# Shaping a nanobody against a SnoaL-like protein

The target is a SnoaL-like domain-containing protein from Acetobacteraceae, possibly a single domain of it. The site combines a helical surface with nearby loops and part of a strand.

Target sequence: MTHEQIIRDMFSTFTNFDADLDALLGFMTPDYRQCVDGHAMTLSAFQTHTRALRATLSRLEIDIQHIVCEGDKAATVHLARVTRFSGEESLIKVVAFYQFREGRICLVDELTHLLKGTEKDQDLGALQ

Starting nanobody: EVQLVESGGGLVQAGGSLRLSCVASGITISKRIMAWYRQPPGNERDWVATINKDATGYADSVKGRFTVSRDNAKNTLYLQMNSLEPEDTATYYCWDKKYEIWGQGTLVTVSS

Predicted structure:
Amino acid sequence: MTHEQIIRDMFSTFTNFDADLDALLGFMTPDYRQCVDGHAMTLSAFQTHTRALRATLSRLEIDIQHIVCEGDKAATVHLARVTRFSGEESLIKVVAFYQFREGRICLVDELTHLLKGTEKDQDLGALQ
Amino acid sequence: EVQLVESGGGLVQAGGSLRLSCVASGITISKRIMAWYRQPPGNERDWVATINKDATGYADSVKGRFTVSRDNAKNTLYLQMNSLEPEDTATYYCWDKKYEIWGQGTLVTVSS
Repeated sequence: MTHEQIIRDMFSTFTNFDADLDALLGFMTPDYRQCVDGHAMTLSAFQTHTRALRATLSRLEIDIQHIVCEGDKAATVHLARVTRFSGEESLIKVVAFYQFREGRICLVDELTHLLKGTEKDQDLGALQ
Repeated sequence: EVQLVESGGGLVQAGGSLRLSCVASGITISKRIMAWYRQPPGNERDWVATINKDATGYADSVKGRFTVSRDNAKNTLYLQMNSLEPEDTATYYCWDKKYEIWGQGTLVTVSS
């Protein structure tokens, strides 16, 4: 399975709120680190983050605009379209860098920029 | 057959409290994303609160006053409503996200 396909499958699982969180965490190494706009998360913090998102958002869609992969590294430019249970929609542009180890993601380092929405949406990427 | 049945609605004075119940059958609520919505008279259905395992989310209008919880042994979802205001008057609905199933609703009337 290519690193591109791993990223696409990970996002498919991340946005499927019916999927078991263990399936999502299986894409990452145990020592996984994520940085979102300078805020760092461990794997357990990412699990907590995902549970909080699923209690805040009724829907999350990821639209990958660009993806490049080379060796154990990758980068994406993608859009996150989020819908709150209230029905409010927001659009966030994300630039992310990925590192892999043995077919699993060990690092995600990303910057996010709110394209459409309110100031409360600027912190969704690090919600706990 | 999946069913959600709300109860506990009624007439209460402003400042009072009520606890709503939603008894589920055909699903196990401990594994579900479930929510409370409400429909004020003559208005659209509005989101109130969501529970996903131990994570919860609340509409701004009810934060600090309402608490969503569940009793897994009774397969029942609760909404504890404190410091009720006339603006909380609505029919309250329980909702299961996966199957998009609604209960029949329970009416809460808050008088001044």

Numbering runs sequentially along each chain, with no antibody scheme. The binder's CDR2 lies against the target helix bearing Arg51, Arg54 and Ala55, while CDR1 and CDR3 together reach target Phe17, Asp18, Ser58 and Phe85.

All structures and binding effects here are computed, not measured. Each variant is made from the best design so far, the baseline, and compared with it. Mutations are always in the binder.

## Asp54→Gln

Binder Asp54, in CDR2, grazes target Arg51. Weaker or stronger: the binder with Asp54→Gln? Weaker, the prediction says. Glutamine rests against target Leu21 and Arg51, but binder Thr50 and Asn52 leave target Ala55, and Lys97 leaves target Phe85. Those losses may outweigh the gains.

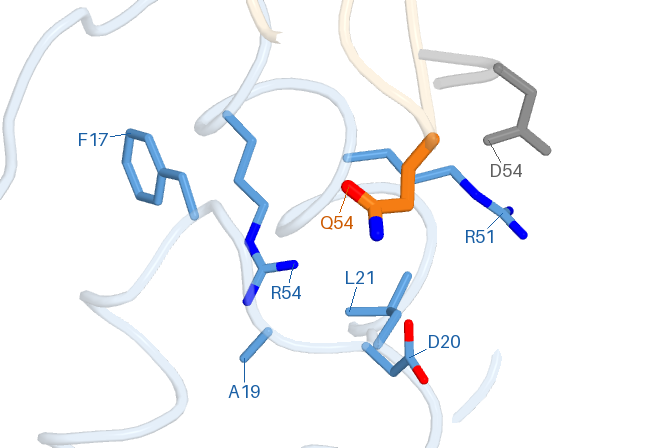
Asp54→Gln, with the old binder laid onto the new pose, the old side chain gray, the new one orange, and target residues including Leu21 and Arg51 blue. Throughout, dashed lines are the polar contacts of just the one model drawn; the discussion ignores those that don't recur across predictions.

## Gly57→Ala + Lys97→Arg

Binder Gly57 in CDR2 skims target Ala55, while Lys97 in CDR3 meets target Phe85 and hydrogen-bonds to the Ser58 backbone. How does binding shift, if at all, with Gly57→Ala + Lys97→Arg? It is predicted to shift upward, and both mutations join the baseline. Alanine settles against target Ala55, and arginine keeps the hydrogen bond while moving its packing to target Phe17. Either mutation could be responsible.

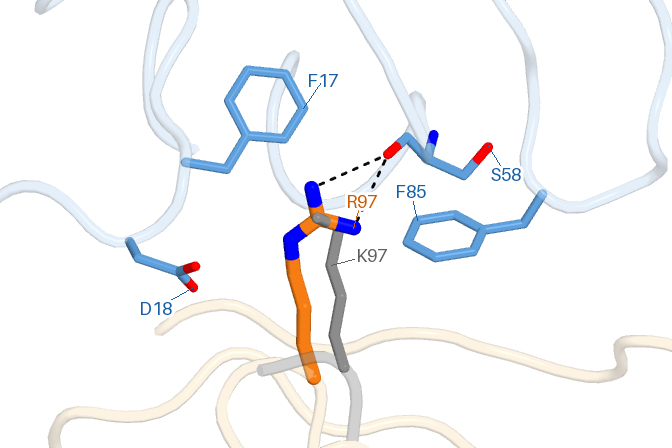
Lys97→Arg with target Phe17, Asp18, Ser58 and Phe85.

## Arg97→Leu + Lys98→Tyr

Binder Arg97 spans target Phe17 and Ser58, and neighboring Lys98 brushes target Asp18. Does Arg97→Leu + Lys98→Tyr make a better, worse or equivalent binder? A far worse one, as modelled. No reliable pose emerges. Leucine's side chain cannot hydrogen-bond, which may matter, but tyrosine could also contribute.

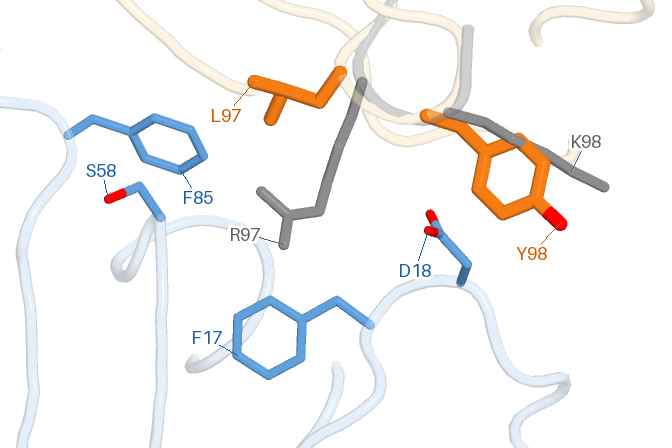
Arg97→Leu + Lys98→Tyr laid onto the baseline pose, near target Phe17, Asp18 and Ser58.

## Thr56→Ser

Binder Thr56, in CDR2, just reaches target Ala55. Is binding weaker or stronger with Thr56→Ser? It is predicted to be weaker. Serine makes the same faint contact, so the contacts do not explain the loss.

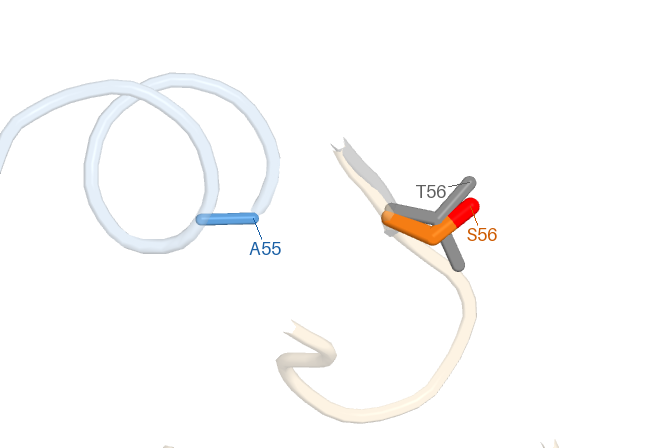
Thr56→Ser beside target Ala55.

## Ile33→Leu + Thr50→Ala

Binder Ile33 in CDR1 leans on target Arg54, and Thr50 in CDR2 on target Ala55 and Phe85. Can you tell how Ile33→Leu + Thr50→Ala shifts binding? Predicted binding falls steeply. The binder cannot be placed with confidence. Altered branching or lost bulk might spoil a close fit.

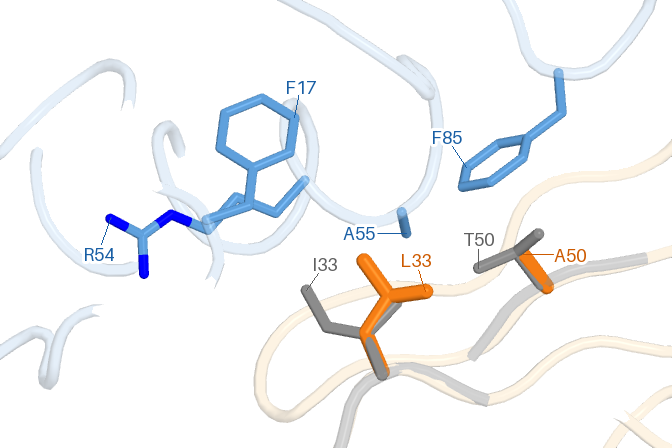
Ile33→Leu + Thr50→Ala laid onto the baseline pose, near target Arg54, Ala55 and Phe85.

## Thr50→Ser + Ala57→Pro

Binder Thr50 and Ala57 share target Ala55, and the threonine also meets target Phe85. Evaluate Thr50→Ser + Ala57→Pro: better, worse or equivalent? Far worse, by computation, with an uncertain pose. Serine lacks a methyl group and proline constrains the backbone, and either could disturb this patch.

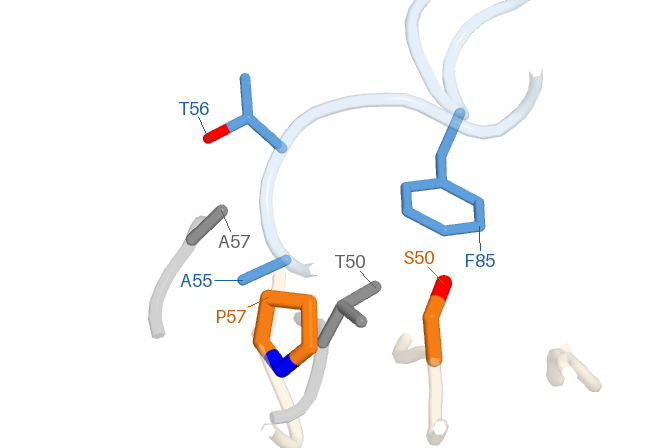
Thr50→Ser + Ala57→Pro with target Ala55, Thr56 and Phe85.

## Thr56→Ser + Arg97→Ile

Binder Thr56 grazes target Ala55, while Arg97 engages target Phe17 and Ser58. Weaker or stronger with Thr56→Ser + Arg97→Ile? Much weaker, in the prediction. Isoleucine lies against target Ser58 and Phe85, giving up Phe17 and the backbone hydrogen bond. The drop exceeds that of Thr56→Ser alone, suggesting that those arginine contacts matter.

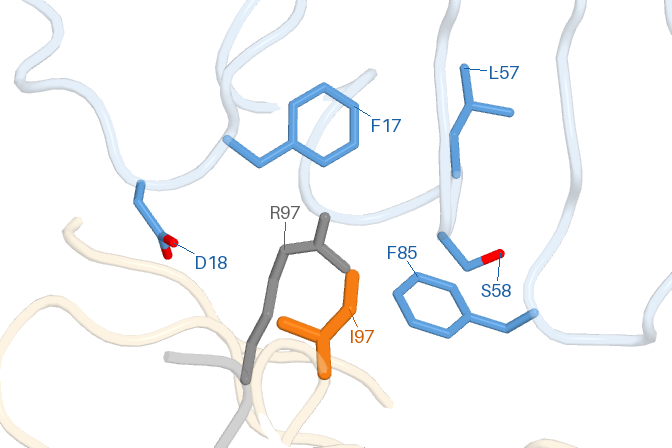
Arg97→Ile with target Phe17, Ser58 and Phe85.

## Ile33→Val + Asn52→Asp

Binder Ile33 touches target Arg54. In CDR2, Asn52 meets target Ala55 and hydrogen-bonds to the Arg51 backbone. Which way, if any, does Ile33→Val + Asn52→Asp move binding? Sharply downward, as computed. Valine makes only glancing contacts. Aspartate gains a salt bridge with target Arg51 but loses the backbone hydrogen bond, which its charged side chain cannot donate. The new charge pairing apparently fails to compensate.

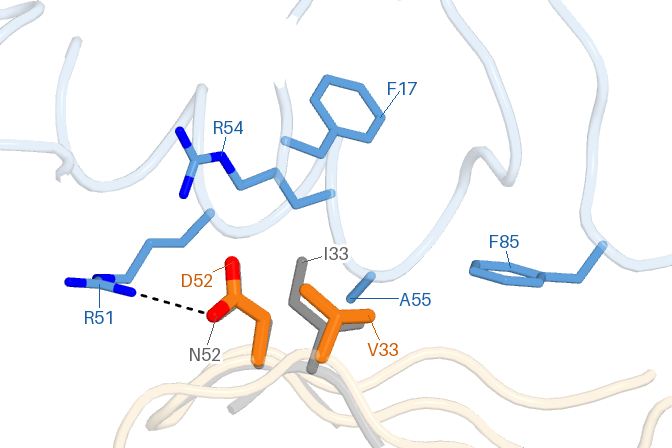
Ile33→Val + Asn52→Asp with target Arg51, Arg54 and Ala55.

## Ala55→Leu

The binder's own Ala55, in CDR2, sits against target Arg51. Is Ala55→Leu better, worse or equivalent? It is predicted to be far worse. There is no trustworthy pose, but leucine may be too bulky so near the helix.

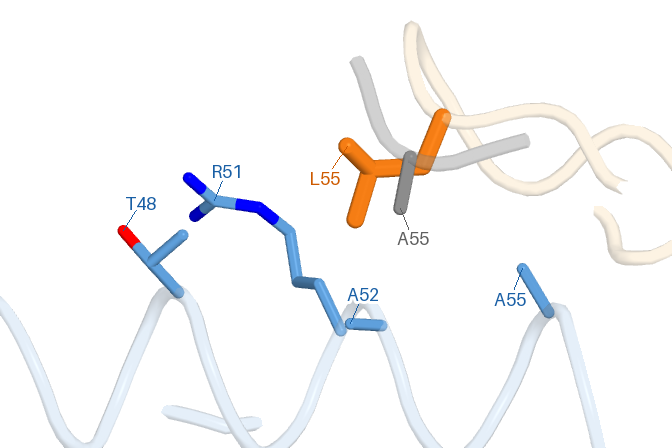
Binder Ala55→Leu with target Thr48, Arg51 and Ala52.

## Ile33→Val

Binder Ile33 rests on target Arg54. Weaker or stronger with Ile33→Val alone? Weaker, as modelled. One carbon smaller, valine only brushes target Arg54 and Phe85, probably loosening the fit. The loss is milder than when paired with Asn52→Asp, suggesting that aspartate adds its own cost.

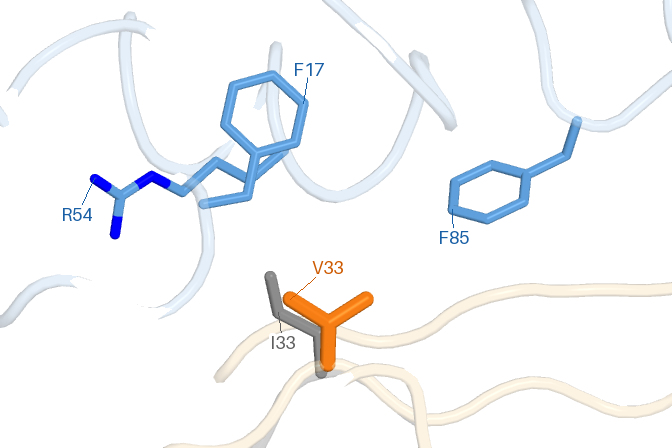
Ile33→Val with target Phe17, Arg54 and Phe85.

## Arg97→Asn

Binder Arg97 lies on target Phe17 and bonds to the Ser58 backbone. How does binding shift with Arg97→Asn? Far downward, the prediction says, leaving the pose unresolved. Asparagine can donate hydrogen bonds, so polarity alone seems insufficient without arginine's reach or charge.

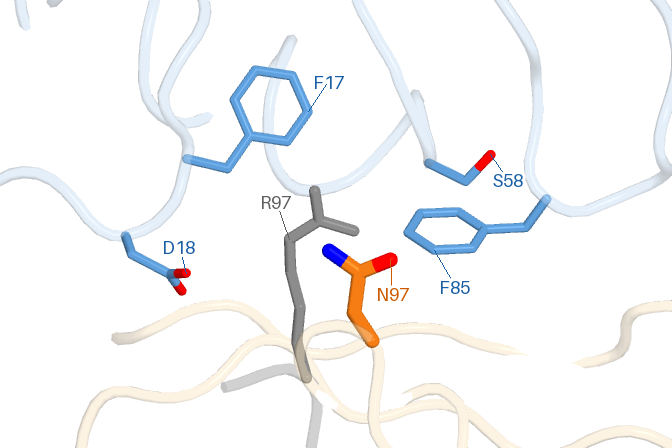
Arg97→Asn with target Phe17, Asp18 and Ser58.

## Ile33→Tyr + Thr50→Leu

Between them, binder Ile33 and Thr50 cover target Arg54, Ala55 and Phe85. Is Ile33→Tyr + Thr50→Leu better, worse or equivalent? The computed result is far worse, with no dependable placement. Both side chains grow, so crowding is plausible, though neither can be singled out.

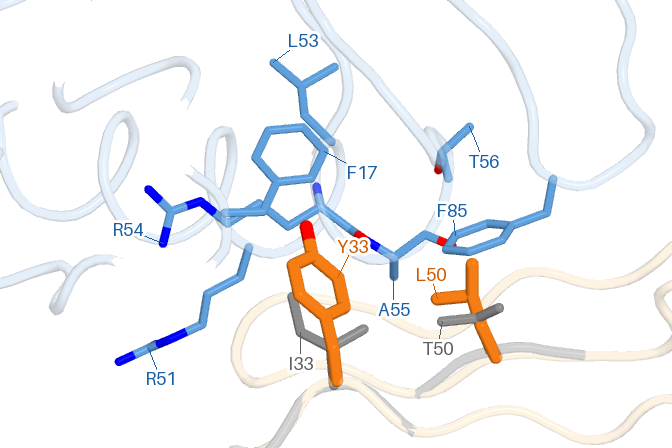
Ile33→Tyr + Thr50→Leu laid onto the baseline pose, near target Arg54, Ala55 and Phe85.

## Ala55→Gly

Binder Ala55 contacts target Arg51. Weaker or stronger with Ala55→Gly? Much weaker, by prediction, and the pose is uncertain. Glycine removes the methyl group and frees the backbone. Since leucine also fares badly, this position seems to need a small side chain.

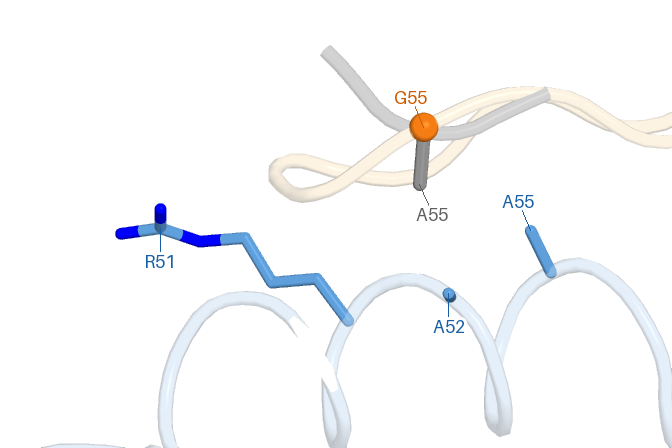
Binder Ala55→Gly laid onto the baseline pose, near target Arg51 and Ala52.

## Lys53→Leu

Binder Lys53, in CDR2, lies against target Arg51, and both are positively charged. How does binding shift, if at all, with Lys53→Leu? Upward, as modelled, and leucine enters the baseline. It keeps the contact with target Arg51, while binder Asn52 gains packing against target Arg54. The likely benefit is relief from repulsion with the nonpolar contact preserved.

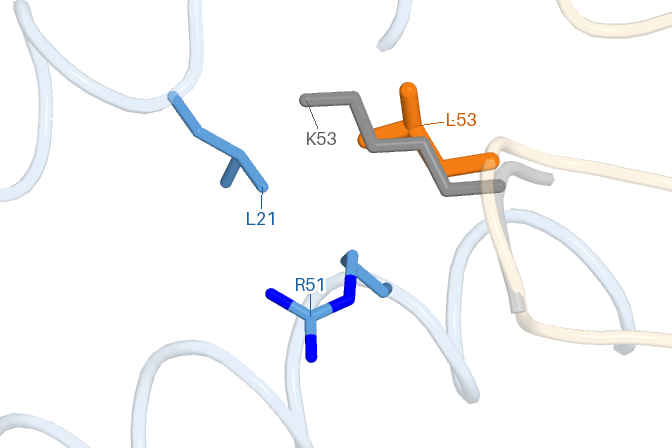
Lys53→Leu with target Leu21 and Arg51.

## Asn52→Tyr

Binder Asn52 bonds to the target's Arg51 backbone and touches its Arg54 and Ala55. Evaluate Asn52→Tyr: better, worse or equivalent? Better, in the prediction, so tyrosine is carried forward. It lies against target Arg51 and Arg54 and hydrogen-bonds to the latter. A broad ring with a polar tip suits arginines, which probably repays the lost backbone bond.

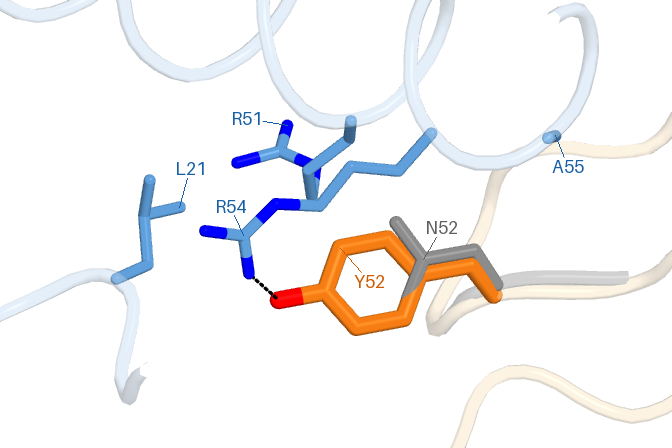
Asn52→Tyr with target Arg51, Arg54 and Ala55.

## Trp95→Leu

Binder Trp95, in CDR3, presses against target Phe85. Weaker or stronger with Trp95→Leu? Binding is expected to be weaker. Leucine makes no consistent target contact, presumably lacking the reach of tryptophan's rings.

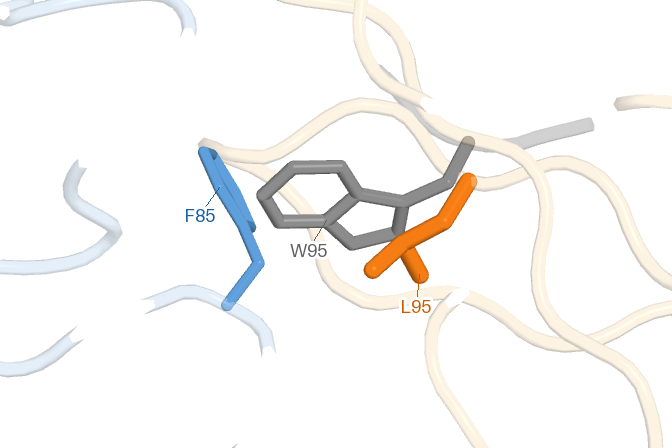
Trp95→Leu beside target Phe85.

## Asp54→Tyr + Ala57→Val

Binder Asp54 now forms a salt bridge with target Arg51, and binder Ala57 touches target Ala55. Can you tell how Asp54→Tyr + Ala57→Val shifts binding? It drops steeply in the computation, without a credible pose. The missing negative charge, valine's extra bulk, or both could be responsible.

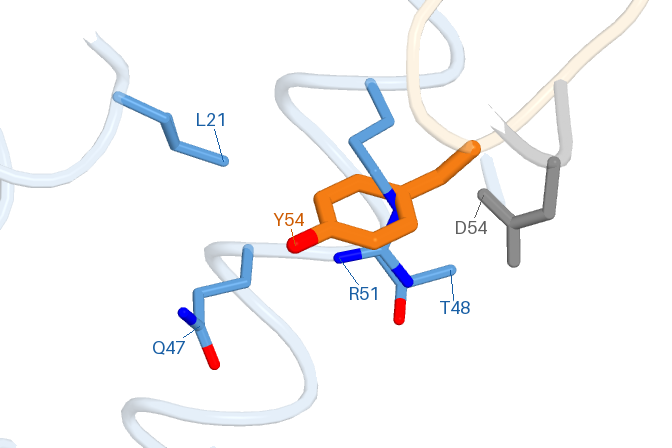
Asp54→Tyr laid onto the baseline pose, near target Gln47, Thr48 and Arg51.

## Asp54→Gly + Ala57→Pro

Again, binder Asp54 pairs with target Arg51, and binder Ala57 meets target Ala55. Is Asp54→Gly + Ala57→Pro better, worse or equivalent? Far worse, as predicted. Proline still meets target Ala55, but glycine holds no lasting contact. Binder Ala55 also leaves target Arg51, and binder Arg97 loses the salt bridge it has by now formed with target Asp18. Lost charge pairing or an altered backbone may explain the drop.

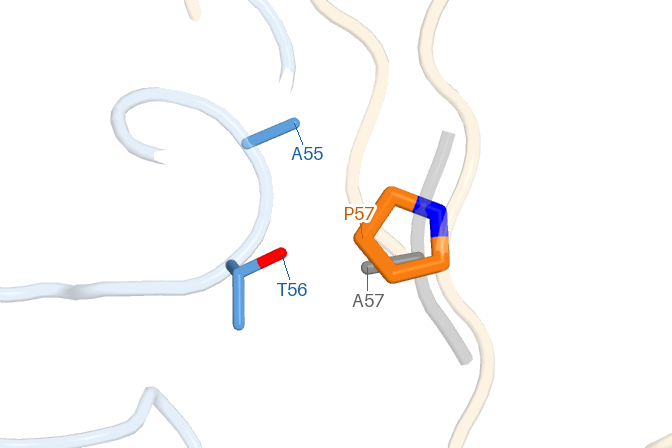
Ala57→Pro with target Ala55 and Thr56.

## What the target wants

The best design carries Asn52→Tyr + Lys53→Leu + Gly57→Ala + Lys97→Arg. It is predicted to bind far better than the start, with a confidently modelled interface.

Final sequence: EVQLVESGGGLVQAGGSLRLSCVASGITISKRIMAWYRQPPGNERDWVATIYLDATAYADSVKGRFTVSRDNAKNTLYLQMNSLEPEDTATYYCWDRKYEIWGQGTLVTVSS

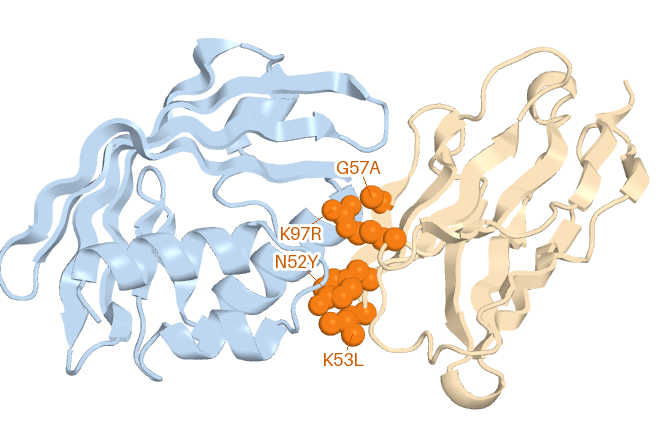
The final complex, with the target pale blue, the binder pale orange and the mutated side chains as orange spheres.

Around target Arg51, the predictions favor a varied CDR2: aromatic Tyr52, which also hydrogen-bonds to target Arg54, nonpolar Leu53, acidic Asp54 and small Ala55. Binder Thr50 and Ala57 fit compactly against target Ala55, while binder Trp47, Thr50 and Trp95 cover target Phe85. Binder Ile33 spans target Phe17 and Arg54. Binder position 97 appears to need a long, positive side chain, with arginine reaching target Phe17, Asp18 and Ser58.

The predictions disfavor lysine at binder position 53, trimming Ile33, Thr56 or Trp95, resizing binder Ala55, and shorter neutral residues at 97. Replacing Thr50 or enlarging Ala57 also looks risky, though that evidence comes only from paired mutations.